# Mutating a minibinder against a nucleotidyltransferase

Target, a nucleotidyltransferase from Gammaproteobacteria: MESPNNEIFKLELIRLIKQDKVRMKALKAVASLTLPDCYIAAGFVRNLIWDHIHHFESTQLNDIDVIFYSTDFKKRFDNKVLEQKLIDLCPEFNWQIKNQAIMHFKNGDLPYKNTLDAITYWPEKETALALRLNDKEQIEVLAPFGLRSVFNGEITHNTNRTLNIFEHRLNTKSWLKLWPNLKVVI

Starting binder: MKLTVDEKEKEIFKKIFKIGRKLVNKDSEEAEDLIFELMELLGEFYEKYLPLVKKDLEEEIDDDDFF

In silico complex, binder last:
């Protein structure tokens, strides 16, 4: 996180995302919702970097994973209403919105403390990446495991999650076919 | 051999946890209210029982439901 090399990778990621008009449109749409602790994560970020290191044009985005964190009893968020707002703004994306405060039930974890904590349990370190556009239109990055491995073309098992889940996802997602220079790290 | 109290409590916790999982899958405001009530009731029992059943709960995770 604080190494000079990680800061270089962060600046490069910011440069790549600002050049990607499709991704910037998605970030602006999500920022307009003003959800607490809210980011776009996973393949949205990871695939951009993998396309870059393979010298590919941007691969089509299948799902846009929007994640936020709220335990506020007085200000609840209806995911279907939020998804419809995003569809109205950008109908070309397949929006998926999930409050990380309740996702531990699906994932078999202790309750998470915030969005950053939630993504530290995702099966690949390179999937545990998230971006948001702040009020000053600056890109903010969550990378609890750093950015070196994703820029090195690695798919790395996160030991916070069982290896069986990592291997199942590796076998079903076709990542090595889509990005043949990736290296699996266990 | 009959299950100990801890074994019965472990199985009850696992069933309740799966109810929470079903409520998350309903994806509605009413379900979310019940989820937060369930989380409050479970409280400190998460730390006592989740490690004992975590493998079982992880083996039942469907596809890409980490997000």
């Amino acid at each position: 996180m604080e190494s000079p090399n990680n800061e270089i990778f962060k600046l490069e990621l910011i440069r790549l995302i600002k050049q990607d008009k499709v991704r910037m449109k998605a970030l602006k749409a999500v920022a307009s919702l003003t959800l607490p602790d809210c980011y776009i994560a996973a393949g949205f970020v990871r695939n951009l970097i993998w396309d870059h290191i393979h010298h590919f044009e941007s691969t089509q985005l299948n799902d846009i994973d929007v994640i936020f964190y709220s335990t506020d009893f007085k200000k609840r968020f209806d995911n279907k209403v939020l998804e419809q707002k995003l569809i109205d703004l950008c109908p070309e994306f397949n929006w998926q919105i999930k409050n990380q405060a309740i996702m531990h039930f699906k994932n078999g974890d202790l309750p998470y403390k915030n969005t950053l904590d939630a993504i530290t349990y995702w099966p690949e370190k390179e999937t545990a990446l998230a971006l948001r556009l702040n009020d000053k239109e600056q890109i903010e990055v969550l990378a609890p495991f750093g950015l070196r491995s994703v820029f090195n073309g690695e798919i790395t098992h996160n030991t916070n999650r069982t290896l069986n889940i990592f291997e199942h996802r590796l076998n079903t997602k076709s990542w090595l076919k889509l990005w043949p220079n990736l290296k699996v790290v266990i | 051999m009959k299950l100990t109290v801890d074994e019965k409590e472990k199985e009850i916790f696992k069933k309740i946890f799966k109810i929470g999982r079903k409520l998350v899958n309903k994806d509605s405001e009413e379900a979310e209210d019940l989820i937060f009530e369930l989380m409050e009731l479970l409280g400190e029992f998460y730390e006592k029982y989740l490690p004992l059943v975590k493998k079982d709960l992880e083996e039942e995770i469907d596809d890409d439901d980490f997000f």

All structures and outcomes here are computed predictions, not measurements, and real binding may differ.

## Phe36Asp, Tyr46Trp, Glu47Gln

Binder Phe36 rests against target Thr71, Phe73, Ala101 and Ile102. Tyr46 hydrogen-bonds to target His104, and Glu47 grazes target Leu110. Is this variant's predicted binding stronger or weaker?

Much weaker, with no reliable placement on the target. Putting a charge in a largely nonpolar patch may contribute. The starting design remains the baseline.

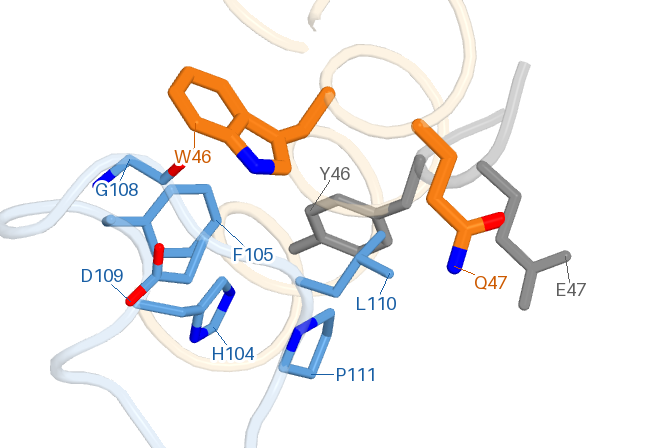
Tyr46Trp and Glu47Gln overlaid on the baseline pose near target His104 and Leu110, with old side chains gray, new ones orange and target residues blue. Here and below, any dashes link polar atoms that lie close in one sampled model; the discussion ignores those that don't recur across predictions.

## Phe17Tyr, Gly20Val, Ile61Phe

Binder Phe17 touches target His104, Phe105 and Gly108, Gly20 brushes target Phe105, and Ile61 meets target Asn107. Could these mutations weaken the interaction?

Yes, the predicted loss is large, and the baseline stays. Tyr17 hydrogen-bonds to the target backbone, Val20 contacts target Phe105, and Phe61 meets target Gly108. Binder Arg21 loses its hold on target Phe105, suggesting that added bulk displaces a useful neighbor.

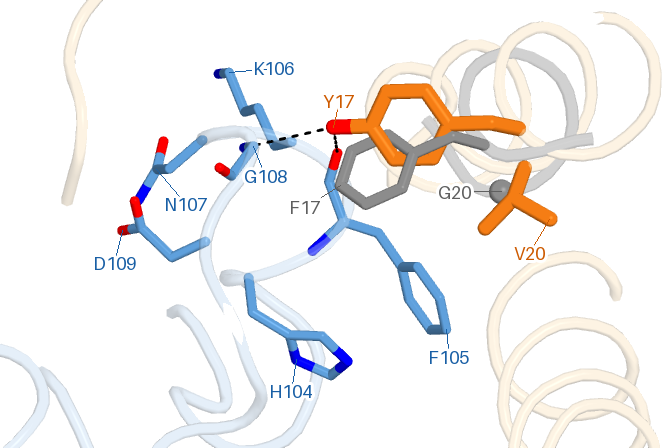
Phe17Tyr and Gly20Val beside target Phe105 and Gly108.

## Leu50Val, Glu58Arg, Asp65Gln

Binder Leu50 lies along the target's Gly108–Leu110 loop, while Glu58 and Asp65 form salt bridges with target Arg161 and Lys106, respectively. Is predicted binding increased, decreased or unchanged?

Sharply decreased, and the variant is dropped. No dependable pose emerges, but shortening a loop contact while removing both acidic partners could be costly.

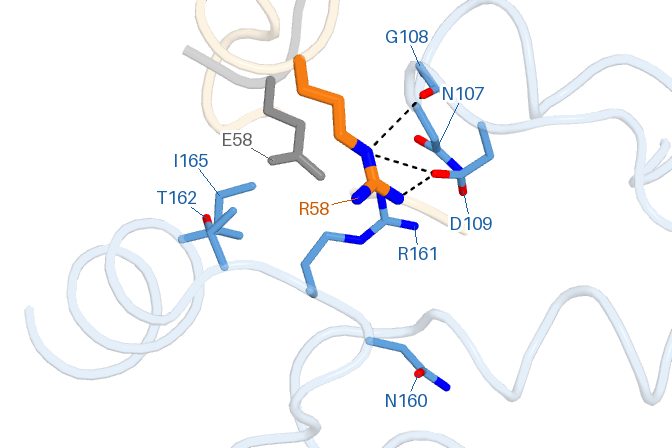
Glu58Arg near target Asp109 and Arg161.

## Phe17Gln, Glu32Val, Phe66Asn

Binder Phe17 leans on target Phe105, Glu32 hydrogen-bonds to target Asn99, and Phe66 nestles against target Trp122 and Pro123. Do these mutations reduce predicted affinity?

Yes, greatly, so none is kept. The binder's position becomes uncertain, perhaps because small amides cannot replace the packing of aromatic rings.

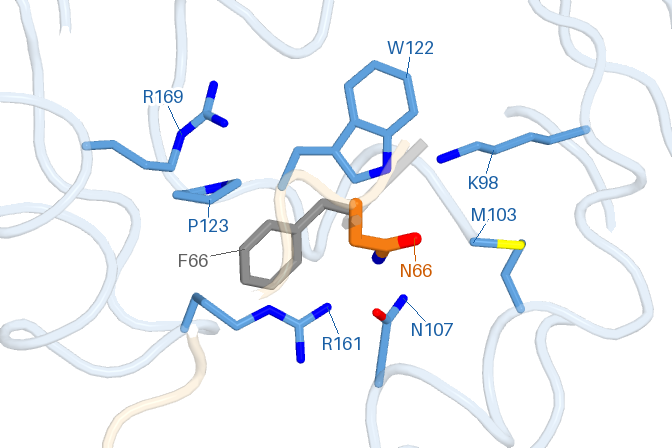
Phe66Asn near target Trp122, Pro123 and Arg161.

## Gly20Leu, Arg21Glu, Phe66Ile, Phe67Tyr

Binder Gly20 skims target Phe105, and Arg21 hydrogen-bonds to the backbone of target Phe105 and Lys106. Phe66 touches target Trp122, and Phe67 target Asp65. Should binding come out stronger or weaker?

Far weaker in the prediction, without a trustworthy pose, so the baseline holds. One possible cause is that glutamate cannot donate arginine's hydrogen bonds.

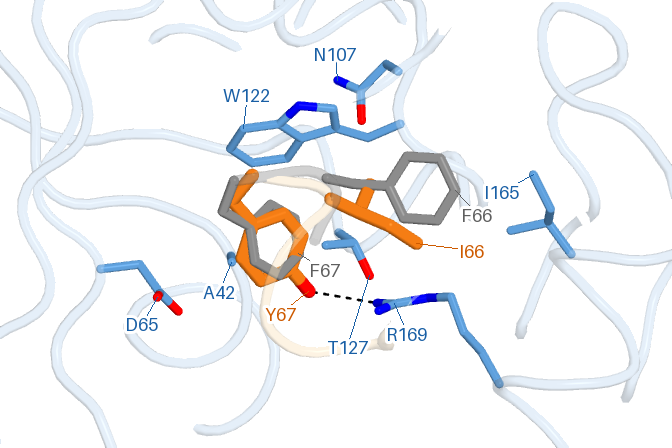
Phe67Tyr and Phe66Ile near target Asp65 and Trp122.

## Glu29Asp, Ile35Met, Glu47Lys

Binder Glu29 sits near the like-charged target Asp78, Ile35 contacts target Ile102 and Phe105, and Glu47 grazes target Leu110. Might this variant loosen the interaction?

Yes, it is predicted to do so severely and is set aside. Asp29 still faces the same negative charge, Met35 keeps isoleucine's partners, and Lys47 reaches target Leu110 and Pro111. Binder Arg21 and Val24 stop packing against target Phe105, though the contacts do not clearly explain so large a drop.

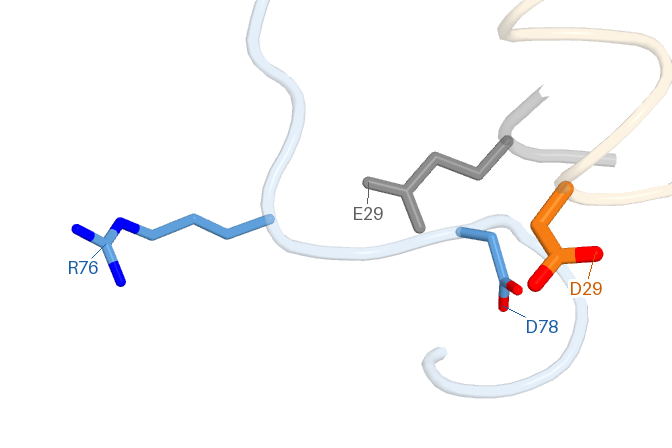
Glu29Asp beside target Arg76 and Asp78.

## Phe17Tyr, Gly20Phe, Phe36Tyr, Leu50Phe

Binder Phe17 and Gly20 border target Phe105, Phe36 covers target Ala101 and Ile102, and Leu50 meets target Leu110. Does modelled binding rise, fall or hold steady?

It falls steeply, and the baseline stands. No convincing complex forms. Every mutation adds bulk, so crowding is a reasonable guess.

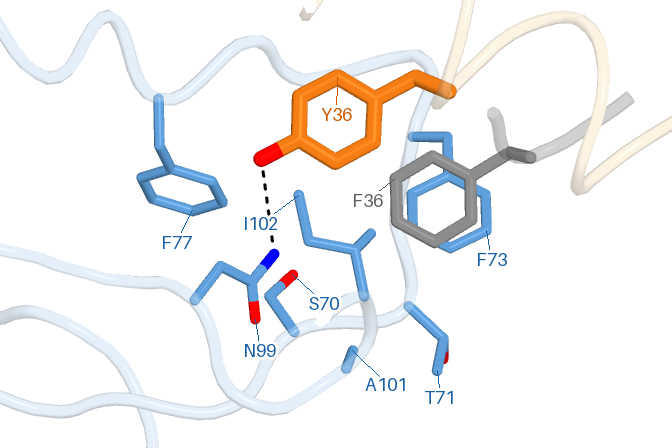
Phe36Tyr among target Thr71, Phe73 and Ile102.

## Arg21Ala, Ile35Phe, Glu47His

Binder Arg21 bonds to the target backbone, Ile35 touches target Ile102 and Phe105, and Glu47 just reaches target Leu110. Do these mutations lower expected affinity?

Yes, by a lot, and they are discarded. The pose is unresolved, but alanine cannot make arginine's side-chain hydrogen bonds, and a ring at position 35 may fit poorly.

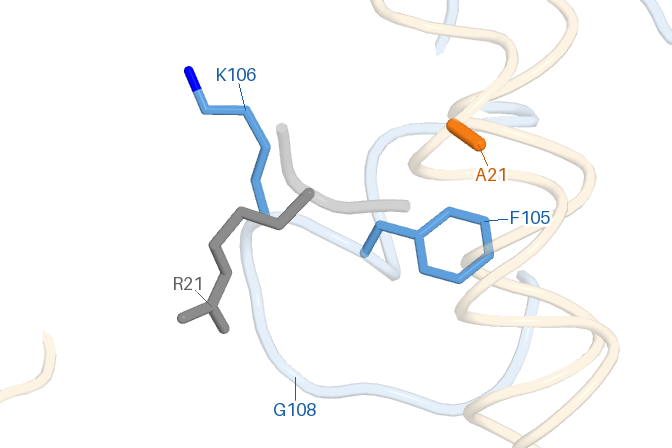
Arg21Ala overlaid on the baseline pose beside target Phe105 and Lys106.

## Phe17Met, Ile35Thr, Leu50Phe, Ile61His

Binder Phe17 and Ile35 contact target Phe105, Leu50 lines the target's Gly108–Leu110 loop, and Ile61 touches target Asn107. Which word suits this variant's predicted binding, stronger or weaker?

Weaker by a wide margin, leaving the baseline in place. Reshaping several nonpolar contacts may spoil the fit, but without a credible pose the cause stays open.

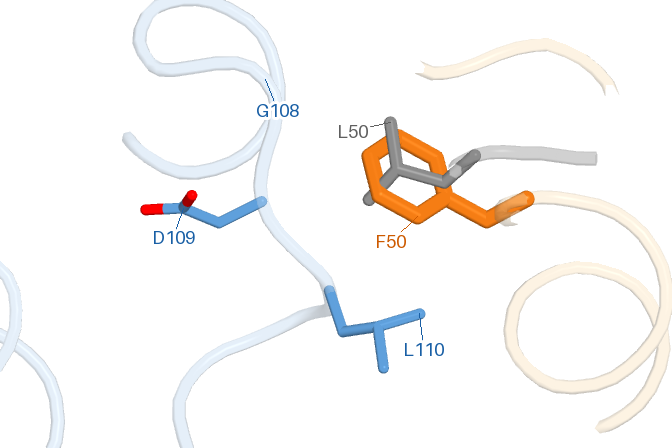
Leu50Phe beside target Gly108, Asp109 and Leu110.

## Met39Asn, Tyr46Phe, Asp65Ser

Binder Met39 and Tyr46 lie against target His104 and Phe105, with Tyr46 hydrogen-bonded to the histidine. Binder Asp65 pairs with target Lys106. Could these mutations weaken the interaction?

Unlikely; they are predicted to strengthen it, and this variant becomes the baseline. Asn39 now hydrogen-bonds to target His104, Phe46 preserves the ring's packing, and Ser65 touches target Lys106 without a salt bridge. Asparagine may be a better-placed partner for the histidine, making the tyrosine hydroxyl dispensable, though no mutation is tested alone.

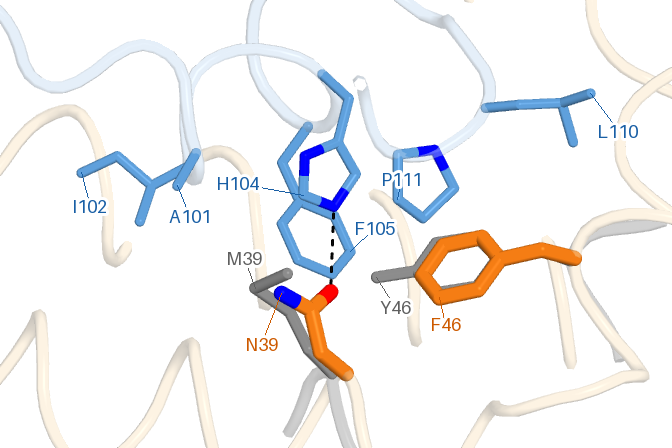
Tyr46Phe and Met39Asn around target His104, Phe105 and Pro111.

## Glu32Asn, Leu52Tyr, Asp63Lys, Ser65Asn

Binder Glu32 hydrogen-bonds to target Asn99, and Asp63 to target Arg169 and Thr172. Ser65 touches target Lys106, while Leu52 has no lasting target contact. Is computed binding increased, decreased or unchanged?

About unchanged, so the baseline is retained. Asn32 meets target Phe73, Tyr52 stays off the interface, and Asn65 only brushes target Lys106. Lys63 keeps its backbone bond to target Arg169, and binder Asp64 takes over bonding to target Thr172, which may offset the losses.

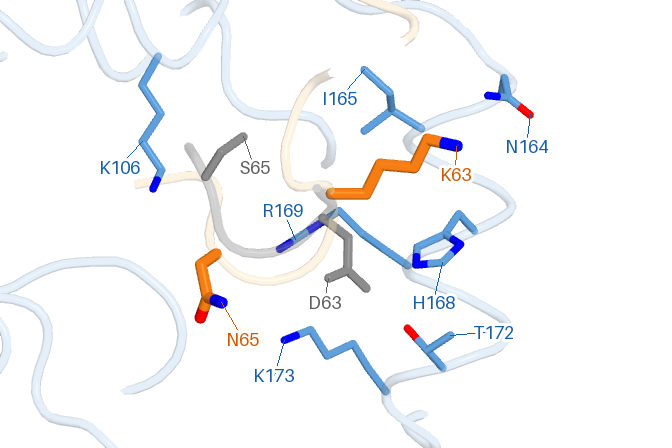
Asp63Lys and Ser65Asn near target Lys106, His168 and Arg169.

## Glu32Asn, Leu50Phe, Phe67Pro

Binder Glu32 bonds to target Asn99, Leu50 follows the target's Gly108–Leu110 loop, and Phe67 now contacts target Ala42, Asp65, Trp122 and Thr127. Does this variant reduce predicted affinity?

Yes, heavily, and it is not adopted. Asn32 and Phe50 make no steady contact, Pro67 merely grazes target Trp122, and binder Lys54 loses its bond to target Gly108. Since Glu32Asn appears tolerated in the previous variant, suspicion falls more on the other two mutations.

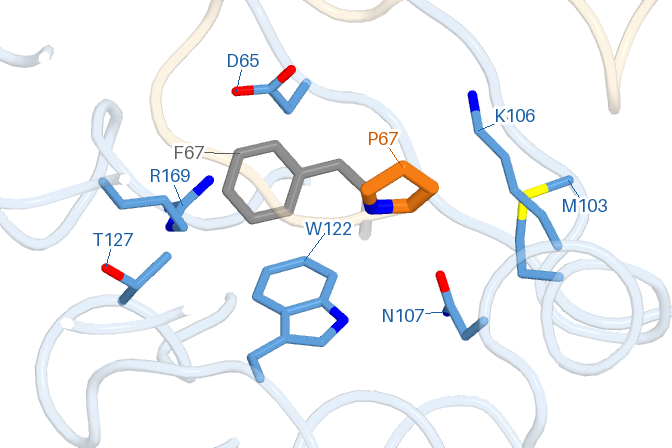
Phe67Pro near target Asp65, Trp122 and Thr127.

## Phe46Gln, Leu50Gly, Lys54Arg, Phe66Tyr

Binder Phe46 covers target His104, Phe105 and Pro111. Leu50 and Lys54 hold target Gly108 and Asp109, and Phe66 sits against target Pro123 and Ile165. Is expected binding stronger or weaker?

Much weaker, with no settled pose, so the baseline continues. Removing both the ring and the leucine probably strips the third helix of important nonpolar surface.

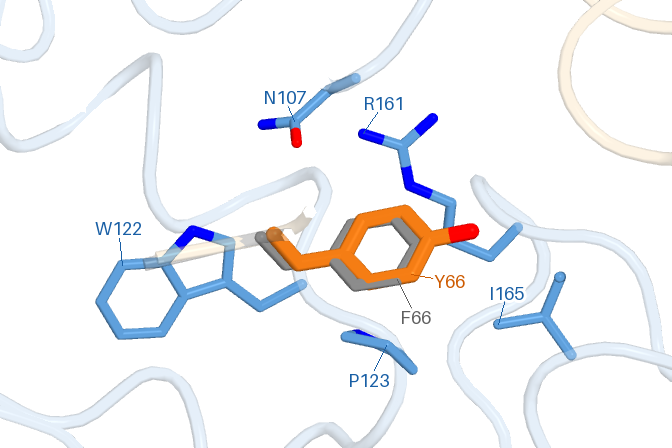
Phe66Tyr among target Trp122, Pro123 and Ile165.

## Ile35Ala, Asp63Pro, Ser65Thr, Phe67Pro

Binder Ile35 contacts target Ile102 and Phe105. In the binder's tail, Asp63 meets target His168 and Arg169, Ser65 target Lys106, and Phe67 target Trp122. Could these mutations weaken binding?

Probably not; the prediction is stronger binding, and this variant becomes the baseline. Ala35 touches its partners only lightly, while Pro63 keeps both of those tail contacts. Thr65 adds a hydrogen bond to target Asn107, and the Pro67 backbone bonds to target Arg169. The prolines may stiffen the tail in a suitable shape, although the credit cannot be divided. Phe67Pro being tolerated here points toward Leu50Phe as the problem when they appear together.

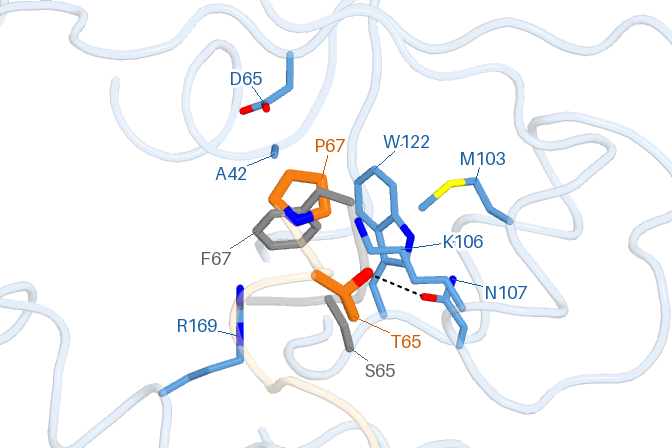
Phe67Pro and Ser65Thr near target Asn107, Trp122 and Arg169, with the old binder overlaid on the new pose.

## Phe17Ile, Asp33Tyr, Phe46Arg, Glu58Arg

Binder Phe17 and Phe46 press against target Phe105, while Asp33 and Glu58 form salt bridges with target Arg76 and Arg161, respectively. Does predicted binding increase, decrease or stay level?

It decreases greatly, and the baseline stays. Ile17 still touches target Phe105 and Tyr33 leans on target Arg76, but Arg46 keeps only target Pro111. Arg58 pairs with target Asp109 yet lies near the positive target Arg161. The lost aromatic packing and original salt bridges likely outweigh the new bonds.

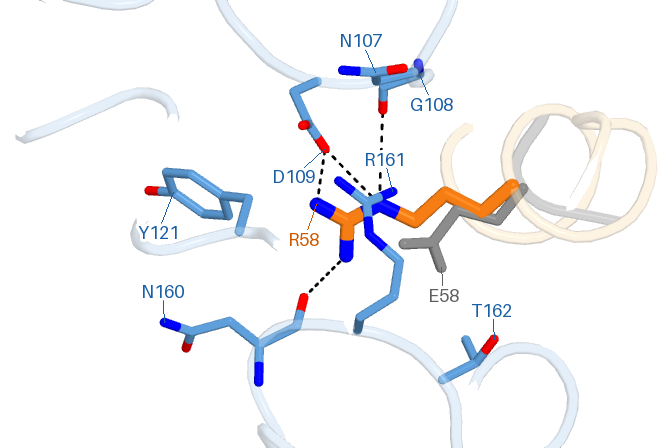
Glu58Arg among target Asp109, Asn160 and Arg161.

## What does this target want from a binder?

The best design carries Ile35Ala, Met39Asn, Tyr46Phe, Asp63Pro, Asp65Thr and Phe67Pro, and is predicted to bind far better than the start.

Its sequence: MKLTVDEKEKEIFKKIFKIGRKLVNKDSEEAEDLAFELNELLGEFFEKYLPLVKKDLEEEIDPDTFP

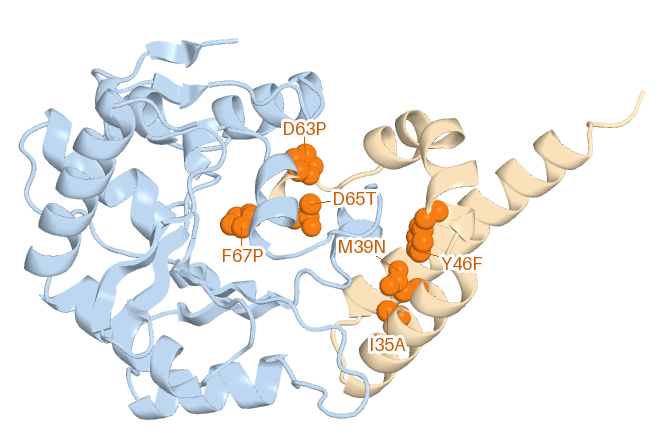
The final complex, with the target pale blue, the binder pale orange and side chains that differ from the start as orange spheres.

The predictions favor a nonpolar cradle around target Ile102, His104 and Phe105, built from binder Phe17, Val24, Phe36, Leu38, Leu42 and Phe46, with Leu50 on the adjoining target loop. Binder Arg21, Asn39 and Lys54 add hydrogen bonds, while acids at 33 and 58 meet target arginines. Small alanine suffices at 35. The favored tail keeps Phe66, with prolines at 63 and 67 and a small hydroxyl-bearing residue at 65.

The predictions disfavor variants that enlarge binder Gly20, replace Phe17, Arg21, Leu50 or Phe66, put charge at 36 or 46, or reverse the charge at 58. Because the mutations always come in groups, each of these preferences is an inference.